# Nanobody edits against a Protein NO VEIN C-terminal domain-containing protein

The target was a Protein NO VEIN C-terminal domain-containing protein from Alphaproteobacteria.

Target sequence: MTAQDPLMEFTGSSVNGLNEAPPLFLESAPVLSSDDNVRHEGLDRLVRKFDPADRDDRNRALGLSGEETILLFERKRLTDAGMPELAGKIRWVSQEDGDGAGYDIRSFDFSGYERLLEVKTTRGYQKTPFYLSRNELEFSEERPDAFRIVRLYDFARVPRAFELSPPLNKVVRIRPESYKASFA

Starting nanobody (the binder), numbered sequentially along its chain: QVQLVESGGGLVQPGGSLRLSCAASGFTISSAIMGWYRQAPGKQRELVARFYAGGGKMYADSVKGRFTISGDNAKNTVYLQMNSLKPEDTAVYYCNALRGKSGGRRGAEQYWGQGTQVTVSS

Predicted complex (target, then binder):
């Protein structure tokens, strides 16, 4: 076994045919607050020092754990509905195809239309902030029919999840955090 | 450089117990998703248990209440305690690790052990 070709060992055998999933409670998404009169520049800097969104974004193992959880849940959902062939088409895109797609998992609804899932995992509470990359935001605008954010929270205890559908600016408040600089 | 070495398999009567160990080297188990899989003759490999980086655990329905996955960070070892064993549990058991890729935030590298045989026979 070599580190140079780990994906050969992942050739679908690890989770293929599995109809098991961790317990997961699905919920309605929290309502976007309309309180827009409180903005604190100095407090924003202090919040970044203790920023759970940055903590979670940097925790690759937590992110992978959340992605696998949702993959197994989606497979079980379709298999339990009597659609094992459709469940077999579910793909862990971020693991198998790399970082370019703008979502983690290709799944399906009961009619066979795509559900293109971006999983955001936290050990924190329901309203814990999270980051979106530019690629993910652009993809949500490109495929609003199919793109969904799956927010997975309280992960260390009993995972709970809700979904967010585009347009994302109607369901969360988005603030740009970084800029690309170049000489070209 | 990454290695997973399983031990603890063997022959046991129905109702018996075995404890499988997976000693990891080349990475820290607390930074990976660890798991046990099994493959019976003529069947596809199936997930038995997962030990997530967040501390969560997952079990296949067929083993819930009988099997327990655990980890010892000091020994860098993951265990599968198998109680109330049944003939249907007969398989080669494999340790699996998923690690984050170097230099990227998405995707993982997957590693497998060589497997240890468990046979439950009356």
């Amino acid at each position: 076994m070599t580190a140079q070709d780990p994906l050969m060992e992942f050739t679908g055998s690890s989770v293929n045919g599995l109809n098991e999933a961790p317990p997961l409670f699905l919920e309605s998404a929290p309502v976007l607050s309309s309180d827009d009169n409180v903005r604190h520049e100095g407090l924003d800097r202090l919040v970044r020092k203790f920023d759970p969104a940055d903590r979670d974004d940097r925790n690759r193992a937590l992110g992978l754990s959340g992605e696998e959880t949702i993959l197994l849940f989606e497979r079980k959902r379709l298999t339990d509905a009597g659609m094992p062939e459709l469940a077999g088409k579910i793909r862990w895109v971020s693991q198998e195809d790399g970082d370019g797609a703008g979502y983690d998992i290709r799944s399906f609804d009961f009619s066979g239309y795509e559900r293109l899932l971006e999983v955001k995992t936290t050990r924190g509470y329901q309203k814990t902030p999270f980051y979106l990359s530019r690629n993910e935001l652009e993809f949500s605008e490109e495929r609003p029919d199919a793109f969904r954010i799956v927010r997975l929270y309280d992960f260390a205890r009993v995972p709970r999840a809700f979904e967010l559908s585009p347009p994302l600016n109607k369901v969360v408040r988005i603030r740009p955090e970084s800029y690309k600089a170049s000489f070209a | 450089q990454v290695q997973l070495v399983e031990s603890g398999g063997g022959l046991v009567q129905p109702g018996g117990s075995l404890r499988l160990s997976c000693a990891a080297s080349g990475f820290t188990i607390s930074s990976a998703i660890m798991g046990w899989y099994r493959q019976a003759p003529g069947k596809q490999r199936e997930l038995v248990a997962r030990f997530y980086a967040g501390g969560g655990k997952m079990y296949a329905d067929s083993v819930k209440g009988r099997f327990t996955i655990s980890g010892d960070n000091a020994k860098n070892t993951v265990y599968l305690q198998m109680n109330s064993l049944k003939p249907e549990d007969t398989a080669v058991y494999y340790c699996n690790a998923l690690r984050g890729k170097s230099g990227g935030r998405r995707g993982a590298e997957q590693y497998w052990g060589q497997g240890t045989q468990v046979t439950v026979s009356s």

All structures and outcomes reflect a model's predictions, not laboratory measurements.

## Step 1: I33V/R50E

In the starting design, the first incumbent, I33 of CDR1 rested against target L64 and S65, and R50 of CDR2 formed a salt bridge with target E68. Predicted affinity dropped sharply with I33V/R50E. No reliable pose emerged. A glutamate facing E68 would replace attraction with repulsion, although the smaller valine may also have contributed.

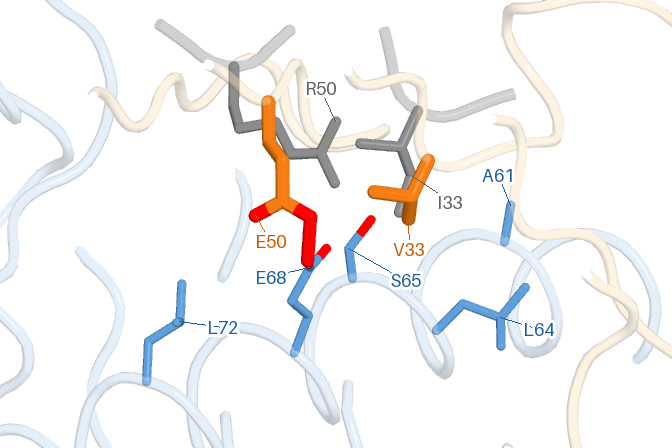
I33V/R50E near target L64, S65 and E68, with old side chains in gray, new ones in orange and target residues in blue. The close-ups each come from a single predicted structure, whose polar contacts are dashed; the description keeps to bonds found in a majority of the models.

## Step 2: K101R/Q110H

In CDR3, K101 grazed target R60 and Q110 lay against target F10. For modelled binding, K101R/Q110H was strongly detrimental. The binder could not be placed with confidence, leaving the cause unclear.

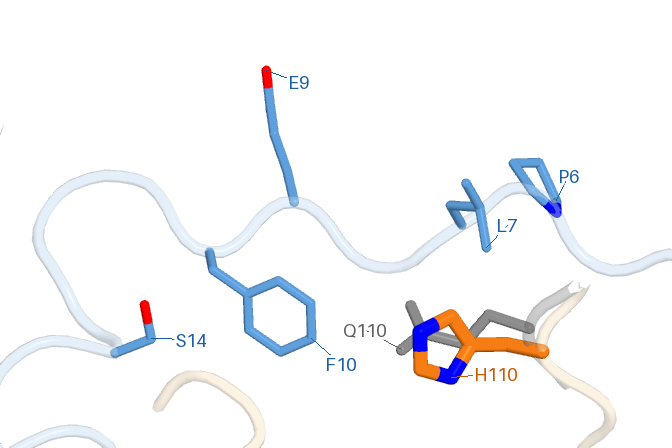
Q110H with target E9, F10 and S14.

## Step 3: G104A

G104 of CDR3 made only marginal contact with target R60. Taken on its own, G104A appeared to favor binding in the model, and the variant became the incumbent. Alanine touched R60 just as lightly, so contacts did not explain the gain. Being less flexible than glycine, it may have steadied the loop.

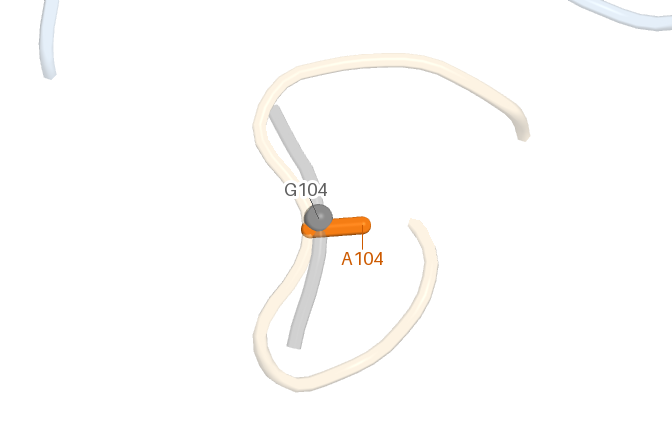
G104A, with no target residue close enough to draw.

## Step 4: R50W/Q110Y

Binder R50 paired with target E68, while Q110 now only brushed target P6 and L7. With these edits made, binding was expected to be much poorer. No dependable pose was found. Tryptophan cannot form the salt bridge, a plausible cause, though tyrosine's effect could not be separated.

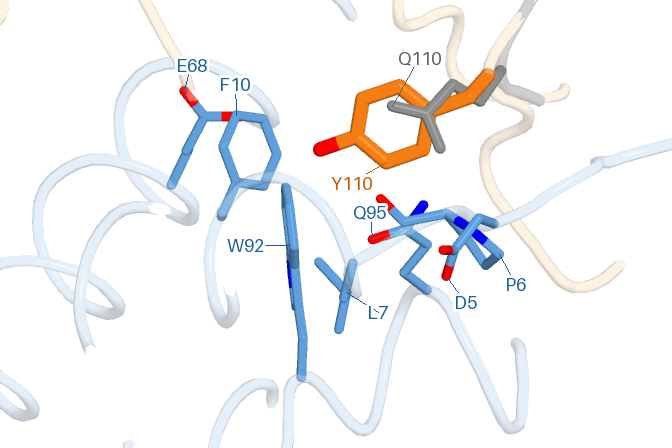
Q110Y laid onto the earlier design's pose, near target P6, L7 and F10.

## Step 5: R105S

R105 of CDR3 formed a salt bridge with target D57 and hydrogen-bonded through its backbone to target R60. With R105S in place, predicted binding fell. Serine kept the backbone bond but lost the salt bridge, suggesting that the positive charge had been useful.

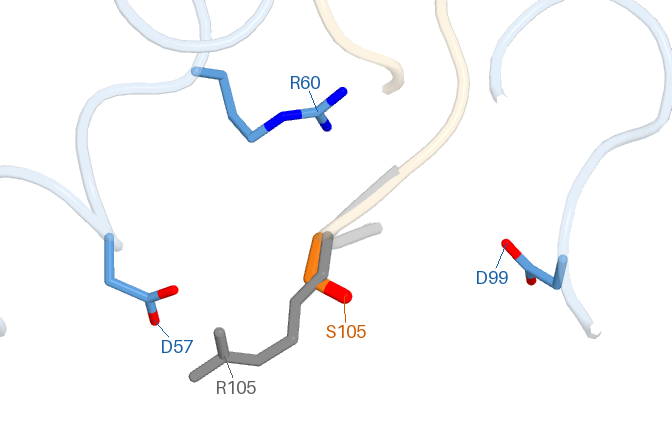
R105S with target D57, R60 and D99.

## Step 6: G100P/R106K

In CDR3, G100 skimmed target R60 and L64, while R106 contacted target G98 and formed salt bridges with target D104, E118 and E136. Computed affinity improved over the incumbent, and both edits were carried forward.

The pose shifted. P100 packed against target R60, A61 and L64. K106 bridged to target E67, D104 and E118 and lay against S94 and D99. Binder A108 gained a backbone hydrogen bond to target Q95, while binder M58 lost target L72 and G107 lost its bond to target S94. Proline probably added packing and stiffness while lysine still complemented the acidic cluster, but neither was tested alone.

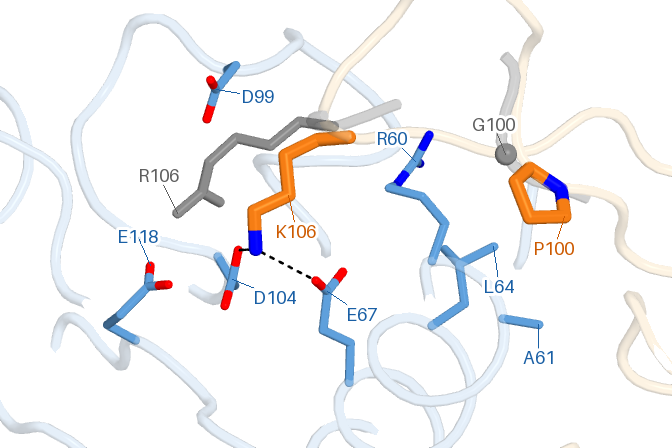
G100P/R106K with target R60, A61, L64, E67, D104 and E118.

## Step 7: G56A

G56 of CDR2 sat at the edge of target F155. As far as predicted binding went, G56A was neutral, and the incumbent stayed. The new methyl group met F155, but apparently added too little to matter.

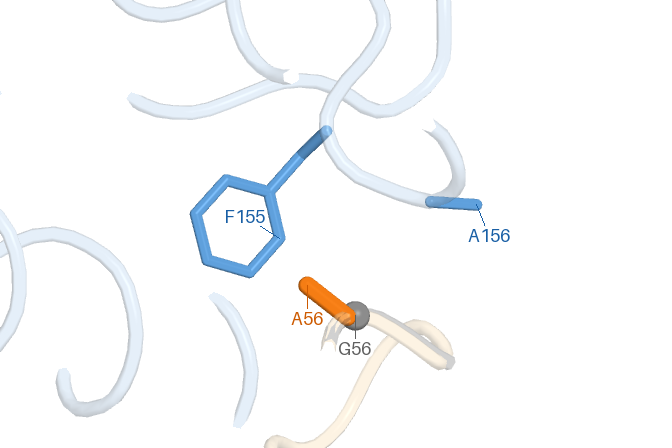
G56A with target F155 and A156.

## Step 8: G55P/G107S

G55 of CDR2 lightly touched target A156, as G107 of CDR3 did target S94 and Q95. Together, the edits appeared to disfavor binding in the model. P55 packed against A156, whereas S107 made only glancing contacts. Binder K106 traded target E67 for E136 and gained a backbone bond to Q95. Either glycine may have allowed a backbone shape that its replacement resisted.

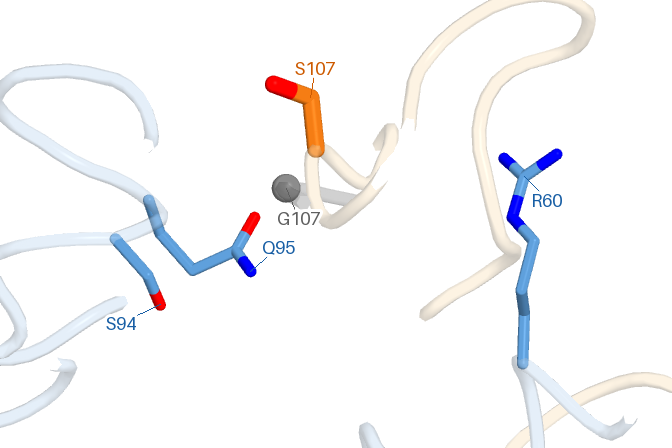
G107S with target R60, S94 and Q95.

## Step 9: S31D/P100N

S31 of CDR1 grazed target A61, and binder P100 packed against target R60, A61 and L64. With these edits made, predicted binding was far poorer. D31 remained peripheral and N100 lost A61. The pose shifted, and binder K106 lost its bridge to target E118, despite added packing by binder I33 and M58. This was consistent with proline organizing CDR3, without excluding a cost from aspartate.

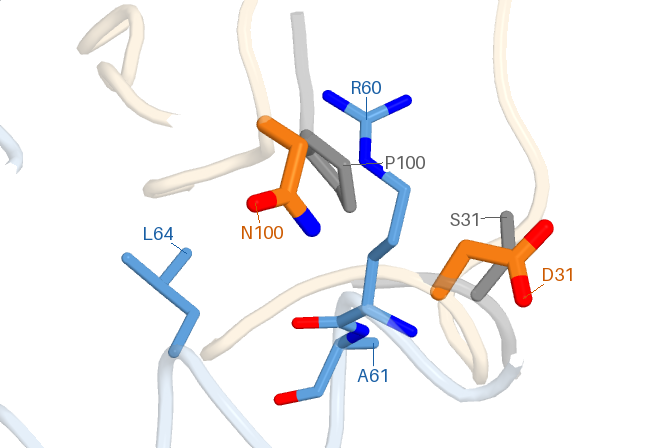
S31D/P100N with target R60, A61 and L64.

## Step 10: I33Q/Q110M

Binder I33 lay against target L64 and S65, and Q110 just reached target A3. With I33Q/Q110M in place, modelled binding fell steeply. Q33 hydrogen-bonded to S65 but left L64, and M110 only skimmed target Q95. In the shifted pose, binder Y52 lost target P22, and M58 lost target E20 and A21. The new polar bond probably could not replace the nonpolar packing, though methionine may share responsibility.

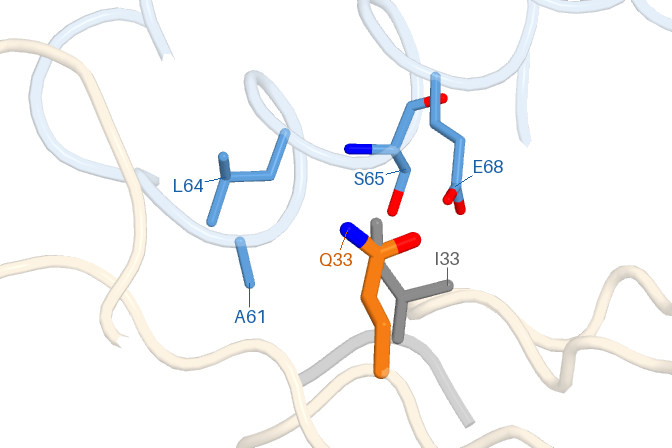
I33Q with target L64, S65 and E68.

## Step 11: Y52Q/G107I

Y52 of CDR2 packed against target P22, S65, E68 and F155 and hydrogen-bonded to E68, while binder G107 brushed target S94 and Q95. Predicted affinity was greatly diminished. Q52 kept only F155 and bonded to target T69, and I107 pressed against target Q95 and G98. The pose moved, separating binder M58 from target E20 and A21. Losing the broad aromatic ring, adding bulk at 107, or both could account for this.

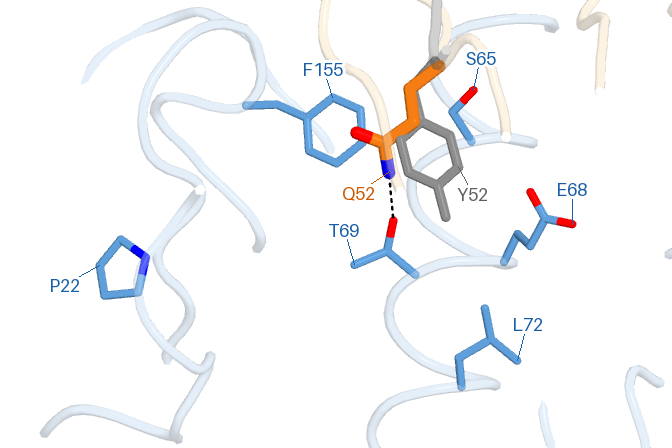
Y52Q with target P22, E68, T69 and F155.

## Step 12: S31T/G54W

Binder S31 bordered target A61, and G54 of CDR2 bordered target L62, R123 and A156. For computed binding, the pair was detrimental. T31 stayed marginal, while W54 packed against target L62, F155 and A156. The pose shifted, however: binder A53 lost target A61 and its backbone bond to S65, and Y52 lost its packing against target E68. Tryptophan may have displaced its neighbors from the helix.

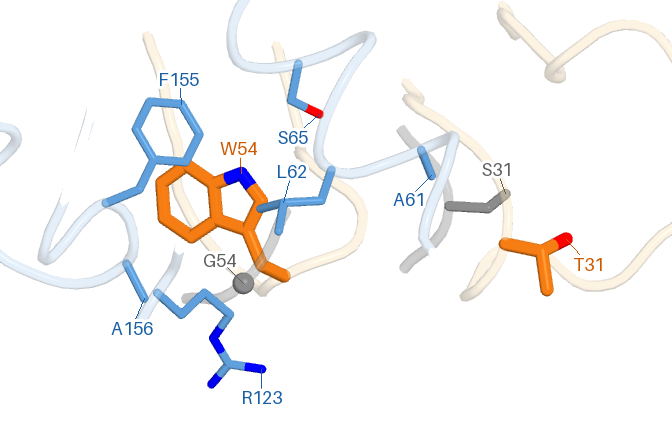
S31T/G54W with target A61, L62, F155 and A156.

## Step 13: K106Q/A108I

Binder K106 bridged to target E67, D104 and E118. A108, also in CDR3, touched target L64 and bonded through its backbone to Q95. Jointly, the edits appeared to disfavor predicted binding strongly. Q106 contacted target G98 and hydrogen-bonded to the D99 backbone, but formed no salt bridges. I108 packed against L64 and Q95 without alanine's hydrogen bond. Leaving the acidic cluster unpaired was a likely cost, possibly compounded by crowding at 108.

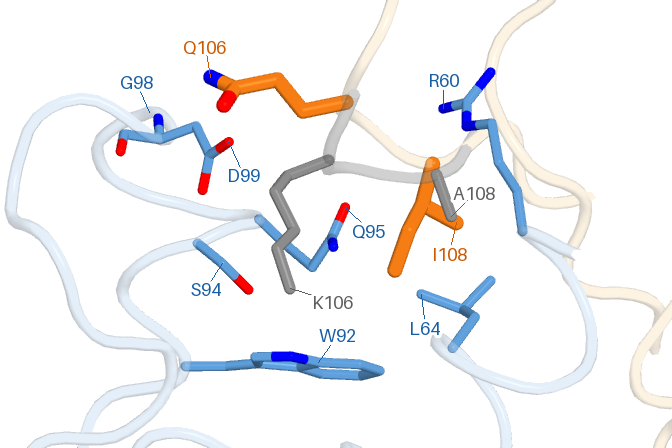
K106Q/A108I with target L64, Q95, G98 and D99.

## Step 14: S31Y/A108T

Binder S31 scarcely met target A61, while A108 contacted target L64 and Q95. With these edits made, binding was expected to be much weaker. Y31 reached target R58, and T108 packed against L64 and Q95 but lost the backbone bond to Q95. Extra packing elsewhere did not compensate. Position 108 may tolerate branched side chains poorly, although tyrosine's role was unresolved.

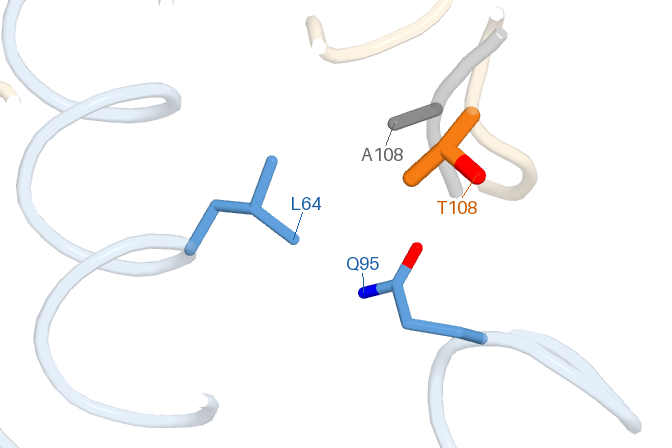
A108T with target L64 and Q95.

## Step 15: I33R

Binder I33 sat against target L64 and S65. With I33R in place, predicted binding dropped markedly. Arginine hardly engaged either residue, and the pose shifted, breaking the contacts of binder Y52 with target E68 and the backbone bond of binder D61 to target E20. This isolated edit suggested that the site suits isoleucine's nonpolar shape better than a long, charged chain.

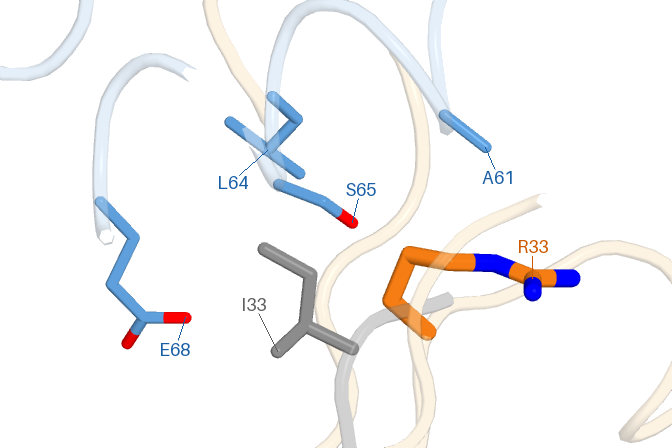
I33R with target L64, S65 and E68.

## Step 16: A108S/Q110D

Binder A108 contacted target L64 and Q95, while Q110 only grazed target A3. Modelled affinity rose above the incumbent's, and both edits were kept.

S108 retained L64 and hydrogen-bonded to Q95. D110 settled against target S13 and S14, bonding to both the backbone and side chain of S14. Binder R50 also gained a bond to S14, and I33 gained packing against target E68. Binder D61 lost its backbone bond to target E20, but also its unfavorable closeness to that like charge. Short polar side chains seemed to suit both sites, though their contributions were not separated.

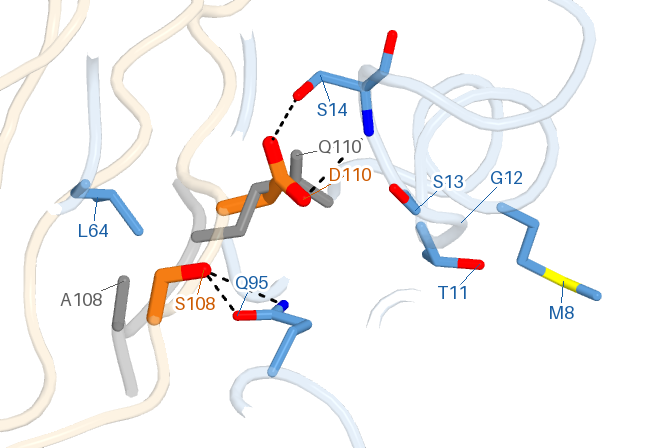
A108S/Q110D with target S13, S14, L64 and Q95.

## Step 17: R50L/R99W

Binder R50 engaged target S14 and E68, and R99 of CDR3 brushed target L64. For predicted binding, the pair was severely detrimental. No credible pose remained. This matched the other replacements of R50, each of which removed its positive charge, although each also came with a second edit.

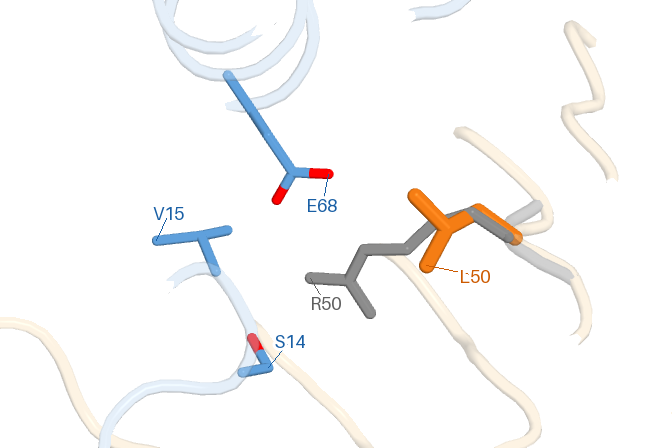
R50L laid onto the earlier design's pose, near target S14, V15 and E68.

## Final design

The best design came from step 16 and carried G100P/G104A/R106K/A108S/Q110D. Its interface was modelled with confidence, and it was predicted to bind far better than the start.

Final sequence: QVQLVESGGGLVQPGGSLRLSCAASGFTISSAIMGWYRQAPGKQRELVARFYAGGGKMYADSVKGRFTISGDNAKNTVYLQMNSLKPEDTAVYYCNALRPKSGARKGSEDYWGQGTQVTVSS

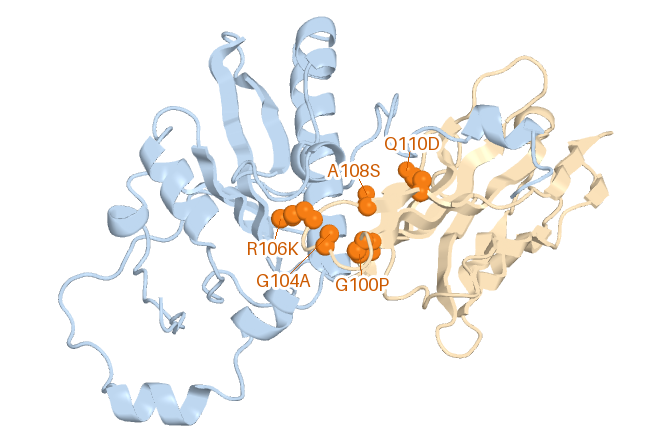
The final complex, with the target in pale blue, the binder in pale orange and side chains that differ from the start as orange spheres.

## What the predictions favored

Along the target helix spanning R60 to L72, the predictions favored nonpolar packing from binder I33 and P100, an aromatic hydrogen-bond donor at Y52, and a positive R50 opposite target E68. Binder A53 and M58 extended this surface.

In CDR3, they favored alanine at 104, arginine at 105, and a positive side chain at 106 facing target E67, D104 and E118. Small residues at 107 and 108, glycine and serine in the best design, suited target S94 and Q95. Binder D110 joined framework Y37, R45 and W112 in holding the target's F10 to S14 segment.

The predictions argued against arginine at 33 and serine at 105. Less directly, because the edits came in pairs, they disfavored removing the charge at 50 or 106, replacing Y52 or P100, and adding bulk at 54, 107 or 108. New contacts tended not to pay when they displaced established ones.